Nanobody Mutations Against the Helical Face of a COX Assembly Mitochondrial Protein

The target is a COX assembly mitochondrial protein from Pentapetalae, a small and largely helical protein; the sequence shown may be one domain of it. The binder is a nanobody, a single antibody domain that makes contact through three loops (CDR1, CDR2 and CDR3) and parts of its framework. Both chains are numbered sequentially from their first residue, so the nanobody numbers do not follow an antibody scheme.

Target sequence: MDARGCERLHRALIECHRRVPSDLARASACRHLNSALAQCLVSEVCPDESEAVRSLCASGGTDLKRSQCRQAQLDLSVCLASHQRD

Starting nanobody: QVQLVESGGGLVQAGGSLRLSCAASGSISDMLGAGWYRQAPGKQRELVAVILDGTKTVYADSVEGRSTISSDNAKNTVYLQLSSLKPEDTAVYYCNALAPEVELTPLLANYWGQGTQVTVSS

Predicted complex (target, then binder):
């Protein structure tokens, strides 16, 4: 996913917020765009960790697969938490 | 702008329990994840537990079976229940939340609280 794709989603979300008159209604009405932008940004910031979650958590079933998915989710969480300076 | 405020830390005897709370103020409503990290003196910050998409809970091995992370959407608050506490759990515990920024440049924002001290005496 490239940076221009995330920019388009960001603009679409801003437009959704402009069309919806209240903060409360925006949370519901624009939720899909917010999710899409968030996923785009996650893939940009932590691409390898994002791919691991996608591949390892796509199928359920065995204890091994659930363990690998859990570890991938932890790794992504740590990557995202360490990426941004506060 | 969003602030996270931790509470519930303190001094407790080994074997005891504490519930930590992290209340979000401001307009953080579409969090991708929230969680708890801890840092003991001289050590690197480590993940304790995270809640993903508001429902999926994941725990570090060091606290599995002794901790429960949960959320209350109505109060915009995330909880960490710690039980069977050990001196090794002594640390500053930090709340973390991850959300997209809408009104600024397109980026993911990490919000961190100021931390709450947990001290477990033997």
């Amino acid at each position: 996913m490239d940076a221009r794709g995330c920019e388009r989603l960001h603009r679409a979300l801003i437009e959704c917020h402009r069309r919806v008159p209240s903060d409360l209604a925006r949370a519901s009405a624009c939720r899909h765009l917010n999710s899409a932008l968030a996923q785009c940004l996650v893939s940009e910031v932590c691409p390898d960790e994002s791919e691991a979650v996608r591949s390892l958590c796509a199928s359920g079933g065995t204890d091994l697969k659930r363990s690998q998915c859990r570890q991938a989710q932890l790794d992504l969480s740590v990557c995202l938490a360490s990426h941004q300076r506060d | 702008q969003v602030q996270l405020v931790e509470s519930g830390g303190g001094l407790v005897q080994a074997g005891g329990s504490l519930r930590l709370s992290c209340a979000a103020s401001g307009s953080i409503s579409d969090m991708l994840g929230a969680g708890w990290y801890r840092q003991a003196p001289g050590k690197q910050r480590e993940l304790v537990a995270v809640i993903l998409d508001g429902t999926k809970t994941v725990y570090a091995d060091s606290v599995e079976g002794r901790s429960t992370i949960s959320s209350d959407n109505a109060k915009n608050t995330v909880y960490l229940q710690l039980s069977s506490l050990k001196p090794e759990d002594t640390a500053v515990y930090y709340c973390n939340a991850l959300a997209p920024e809408v009104e600024l440049t397109p980026l993911l924002a990490n919000y961190w609280g100021q931390g709450t001290q947990v001290t477990v005496s033997s």

The site is mostly helical. One part is a greasy strip made of the target's L13, L37, A38, L41 and V42, with H10 and N34 at its edges. The other runs from the target's R70 through Q73, L74, S77 and V78 to L80 and A81, then into a loop holding H83 and R85. In the starting model, CDR3 lies along the first part, while CDR2 and the framework cover much of the second.

Structures and binding changes alike are computed, and no measurement has confirmed them. Each mutant is compared with the reference, meaning the best design so far.

1. Describe the change in predicted affinity resulting from N110Q, near the end of CDR3.

Prediction: Predicted affinity falls, and N110 stays in the reference. The N110 side chain hydrogen-bonds to the backbone of the target's L80 and packs against A81 and Q84. For Q110 the model gives no reliable placement, so its contacts cannot be read. Glutamine keeps the amide but is longer, and the extra length may not fit here.

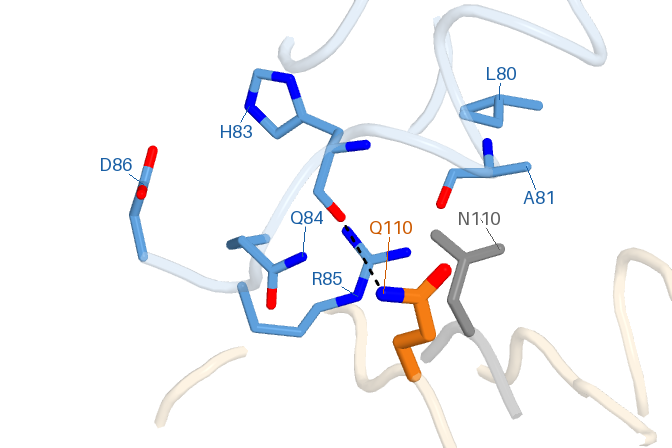
N110Q, with the old side chain in gray, the new one in orange and target residues including L80, A81 and Q84 in blue. Each close-up shows one of several predicted models, with close polar atoms joined by dashes; some don't hold up in repeat predictions, and the text doesn't count them.

2. Might the L107F variant, changed in CDR3, be expected to bind the target more poorly?

Prediction: No; it should bind better, and F107 enters the reference. L107 makes only marginal contact with the target's L41 and Q84, whereas F107 packs against R85. A broad aromatic ring suits a neighbor like arginine, which probably helps. The neighboring V102 and P106 also gain contact with L37, although L108 loses a backbone hydrogen bond to Q84.

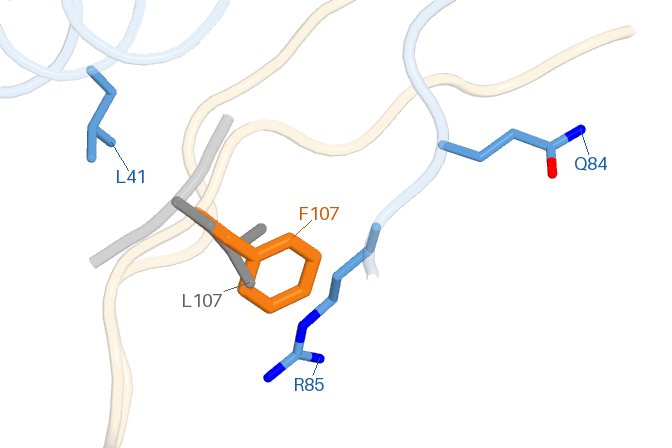
L107F beside the target's L41, Q84 and R85.

3. Rank the double mutant L104Y plus F107L against the reference: which binds the target more strongly? The second mutation restores the original leucine.

Prediction: The reference binds more strongly, so L104 and F107 both stay. Y104 gains a hydrogen bond to the target's H10, but through its backbone, not its new ring. L107 still packs on R85 in this model, while V102 and P106 lose their contact with L37. Giving up the aromatic ring may contribute, but the pair does not show which mutation costs more.

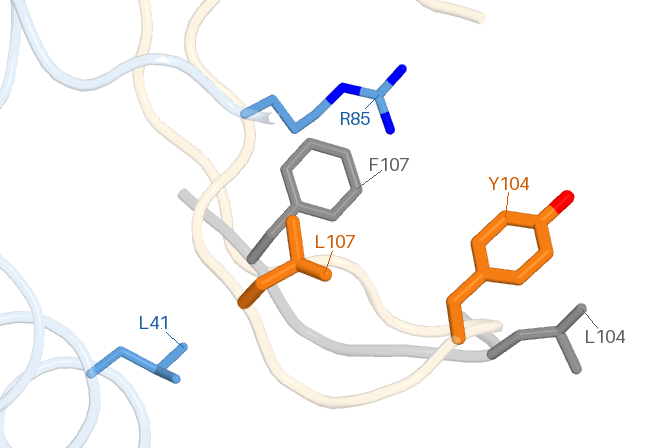
L104Y and F107L, with the target's L41 and R85.

4. Gain, loss or no change from P106R, in the middle of CDR3?

Prediction: Loss, and a large one; P106 stays. P106 packs against the target's H10, L37 and L41. R106 finds no lasting partner, and the whole nanobody shifts in the model. P100 and V102 give up contacts with A38 and L13, while new ones, such as D53 to S35, do not make up for it. A charged side chain is probably a poor replacement on so greasy a surface.

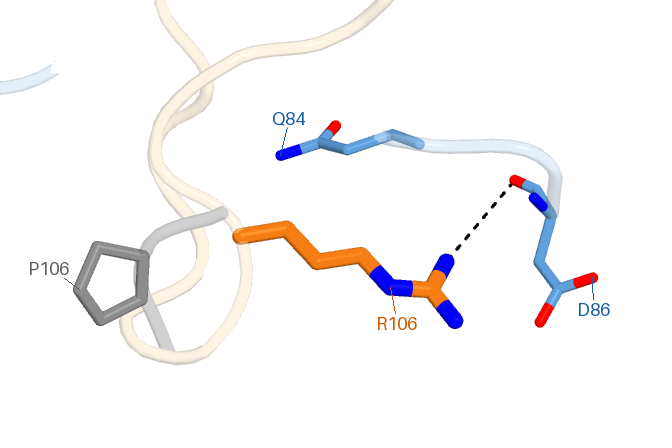
P106R near the target's Q84 and D86, with the old binder laid onto the new pose.

5. Describe the change in predicted affinity resulting from V58L, in CDR2.

Prediction: Predicted affinity rises, and L58 joins F107 in the reference. V58 packs against the target's R70, Q73 and L74; L58 keeps Q73 and L74 but not R70. The contact list alone therefore does not explain the gain. Leucine's larger hydrophobic surface may cover L74 better, which is an inference only.

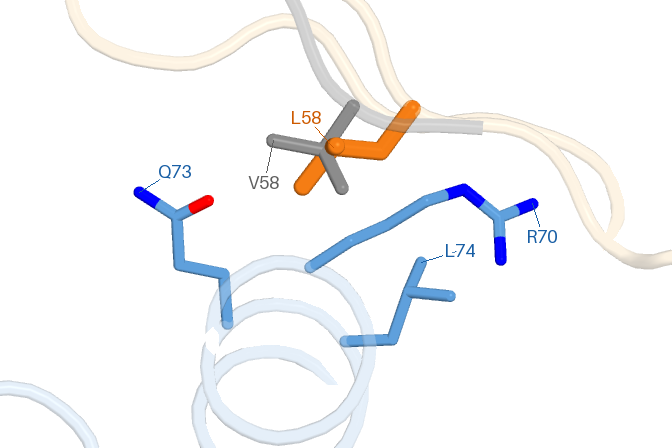
V58L against the target's R70, Q73 and L74.

6. Might the P100L variant, changed in CDR3, be expected to bind the target more poorly?

Prediction: No; it should bind better, and L100 enters the reference. P100 touches only the target's A38, while L100 reaches N34, L37 and A38. The gain comes despite losses nearby: V102 gives up its backbone hydrogen bond to H10 and its contact with L37, and P106 no longer meets L41. A larger, flexible hydrophobic side chain probably suits this greasy patch.

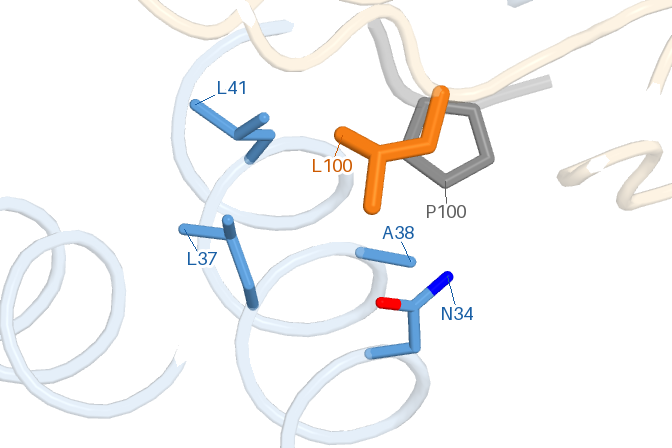
P100L with the target's N34, L37, A38 and L41.

7. Rank the double mutant P106V plus F107Q against the reference: which binds the target more strongly?

Prediction: The reference binds more strongly, so P106 and F107 stay. V106 keeps P106's packing on the target's H10 and L37 and adds a backbone hydrogen bond to H10. Q107, by contrast, loses the packing on R85 and only grazes L41. That points toward the missing aromatic ring as the likelier cause, but the two mutations were never separated.

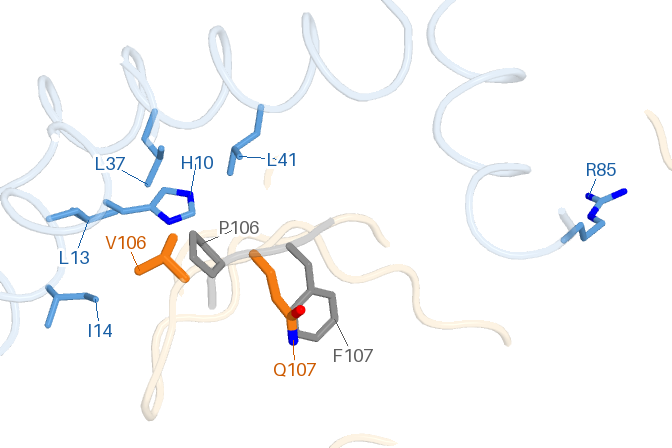
P106V and F107Q, with target residues including H10, L37, L41 and R85.

8. Gain, loss or no change from P106R, now tried beside L58 and L100?

Prediction: Loss, so P106 stays again. P106 packs on the target's H10 and L37. R106 instead lies against R85, placing two positive charges close together, and their repulsion is a likely cost. V102 gains contacts with H10, I14 and H17, yet the mutant still ranks lower.

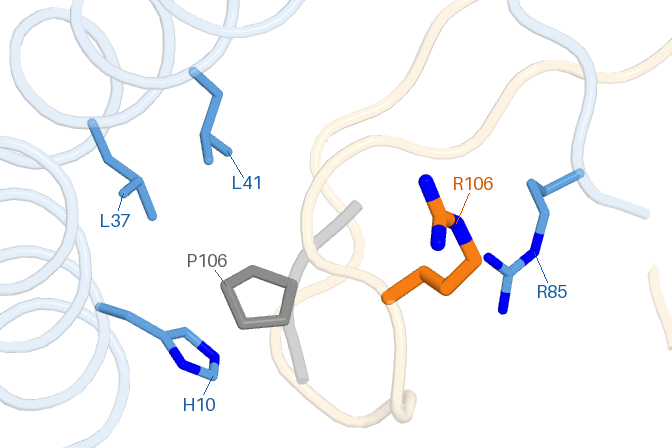
P106R with the target's H10, L37, L41 and R85.

9. Describe the change in predicted affinity resulting from D30H, in CDR1.

Prediction: Predicted affinity holds steady, and D30 is kept. D30 hydrogen-bonds to the target's N34, while H30 packs against the same residue. One polar side chain replaces another beside a polar, uncharged partner, so trading the hydrogen bond for packing may roughly balance out.

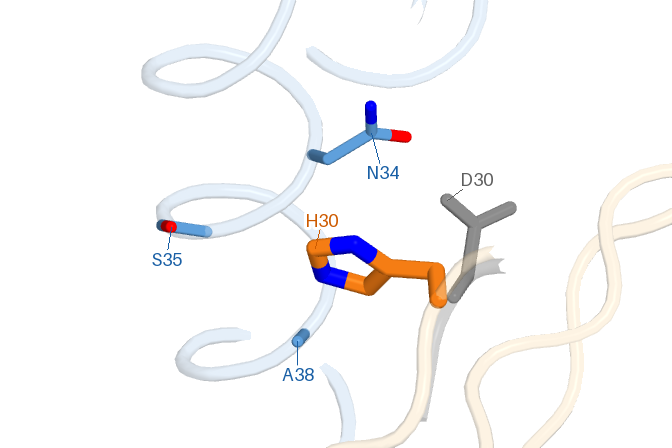
D30H near the target's N34, S35 and A38.

10. Might the N110S variant be expected to bind the target more poorly?

Prediction: No; binding should be similar, and N110 is kept. In the current reference, the N110 side chain hydrogen-bonds to the backbone of the target's L80 and H83 and packs on A81. S110 hydrogen-bonds to the backbone of A81 and packs there too. Serine is small and polar, so it can probably still serve this backbone-lined spot. The nanobody's W112 also gains a hydrogen bond to the backbone of A81.

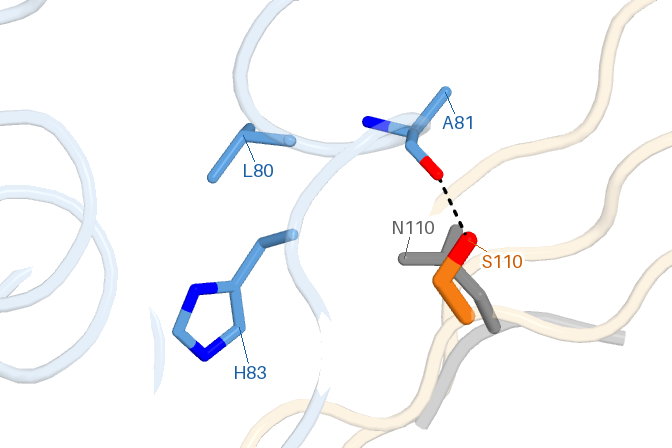
N110S with the target's L80, A81 and H83.

11. Rank the double mutant G33T (CDR1) plus A109N (CDR3) against the reference: which binds the target more strongly?

Prediction: The variant appears stronger, and T33 and N109 both enter the reference. Neither position touches the target steadily, before or after. Elsewhere, L52 gains packing on the target's Q73, while V50 loses S77 and L108 loses V45. These contacts do not explain the improvement, and credit cannot be divided between the two mutations.

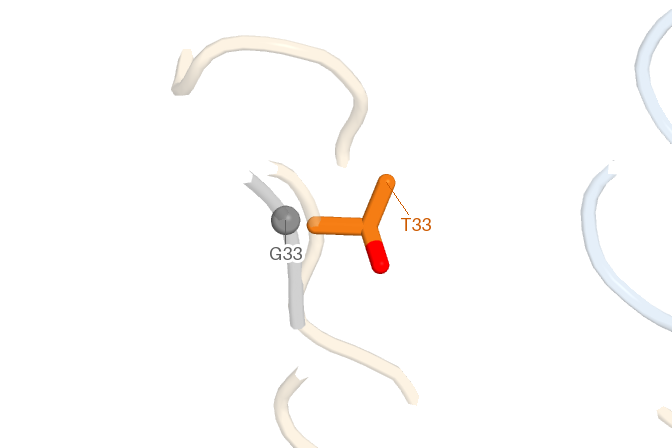
G33T, with no target residue close enough to be drawn.

12. Gain, loss or no change from L52I, in CDR2?

Prediction: No change, and L52 is kept. L52 packs on the target's Q73; I52 makes only light contact with Q73 and S77. The two side chains are equally greasy and nearly equal in size, so a small effect at this edge of the interface is unsurprising.

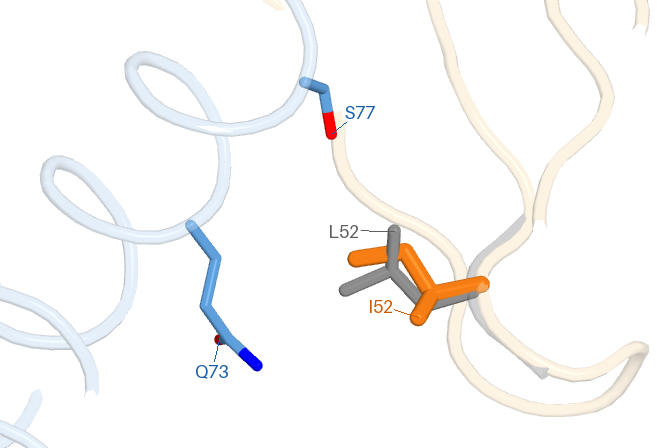
L52I beside the target's Q73 and S77.

13. Describe the change in predicted affinity resulting from Y59Q, in CDR2.

Prediction: Predicted affinity holds steady, and Y59 is kept. Residue 59 meets the target's R70 through a backbone hydrogen bond, and Q59 makes the same one. Because the side chain is not what makes this contact, exchanging an aromatic ring for an amide probably matters little.

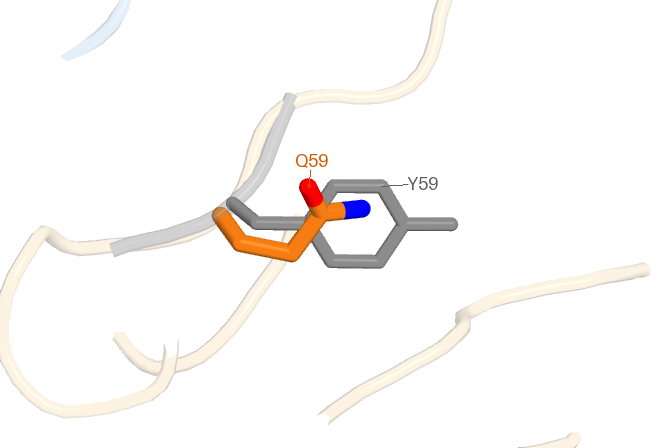
Y59Q, with no target residue close enough to be drawn.

14. Might the P106R variant, now beside T33 and N109 as well, be expected to bind the target more poorly?

Prediction: Yes, poorer binding is expected, and P106 remains. P106 packs on the target's H10 and L37, while R106 has only slight contact with H10. This model shows no close approach to R85, so repulsion there cannot be the whole story for this mutation. Loss of hydrophobic packing fits all three P106R models better.

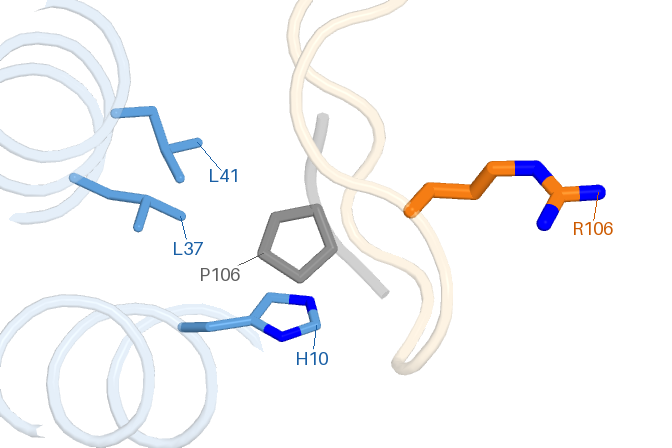
P106R with the target's H10, L37 and L41.

15. Rank N110Y against the reference: which binds the target more strongly?

Prediction: The reference binds more strongly, by a wide margin, so N110 stays. Y110 packs on the target's L80, H83 and Q84, but the side-chain hydrogen bonds to the backbone of L80 and H83 are gone. Contacts elsewhere go too: F107 leaves R85, and E64 loses its salt bridge with R70. The bulky ring probably does not fit without disturbing its surroundings.

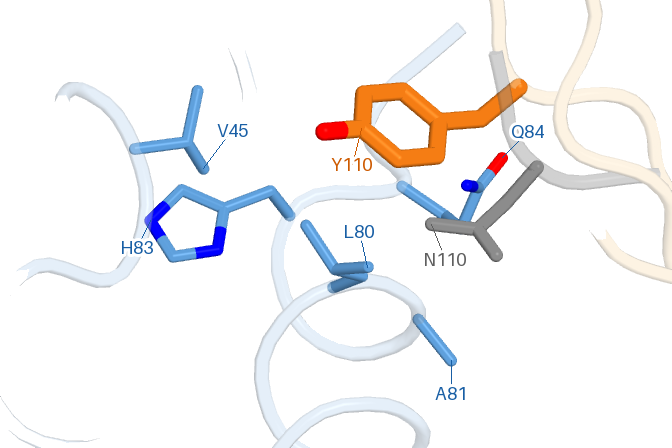
N110Y with target residues including L80, A81, H83 and Q84.

16. Gain, loss or no change from L100D, in CDR3?

Prediction: Loss, and a large one; L100 stays. L100 packs on the target's L37 and A38. With D100 the model settles on no trustworthy placement, so no new contacts can be described. Setting a negative charge against a hydrophobic patch is probably costly.

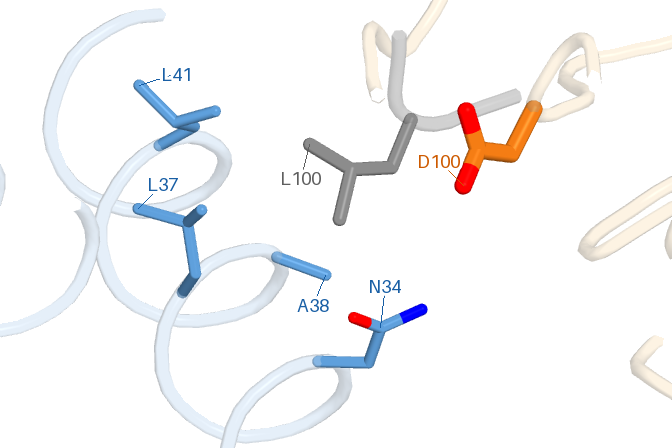
L100D near the target's N34, L37, A38 and L41, with the variant laid onto the earlier design's pose.

The best design overall is the mutant from question 11, which carries G33T, V58L, P100L, L107F and A109N. Its predicted affinity is far above that of the starting nanobody.

Final nanobody: QVQLVESGGGLVQAGGSLRLSCAASGSISDMLTAGWYRQAPGKQRELVAVILDGTKTLYADSVEGRSTISSDNAKNTVYLQLSSLKPEDTAVYYCNALALEVELTPFLNNYWGQGTQVTVSS

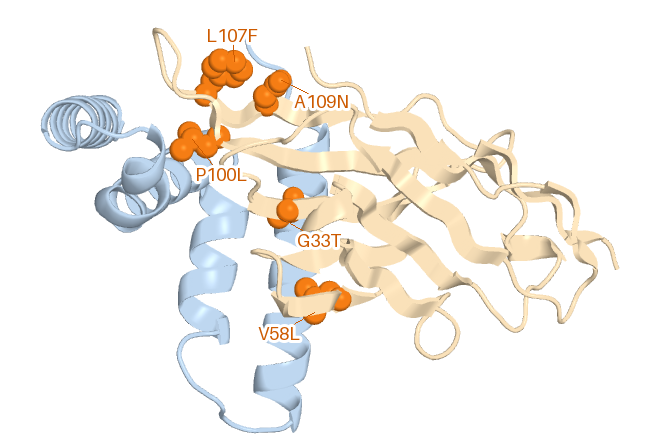
The whole final complex, with the target in pale blue, the binder in pale orange and the side chains that differ from the start as orange spheres.

What does this target want from a binder? The predictions favor a hydrophobic CDR3 against the target's first helical strip. Position 100 does best with leucine, which beats proline, while aspartate is strongly disfavored. Position 106 favors proline over arginine in every background tried; valine was tested only alongside F107Q, so its own effect is open. At 107, phenylalanine beats leucine and packs on the target's R85; glutamine lost only as part of a pair.

Position 110 favors a small polar side chain that can hydrogen-bond to the target's backbone around L80 to H83. Asparagine and serine look equivalent, glutamine is worse and tyrosine much worse. In CDR2, leucine at 58 is preferred to valine beside Q73 and L74. The swaps tried at 30, 52 and 59 make little difference. T33 and N109 help as a pair, for reasons the contacts do not show.

The final model also has D61 and E64 in salt bridges with the target's R70, and Y37 and L47 packing on its second helical stretch. None of these four was varied, so their importance is untested. The predictions advise against charge at 100, arginine at 106 and extra length or bulk at 110.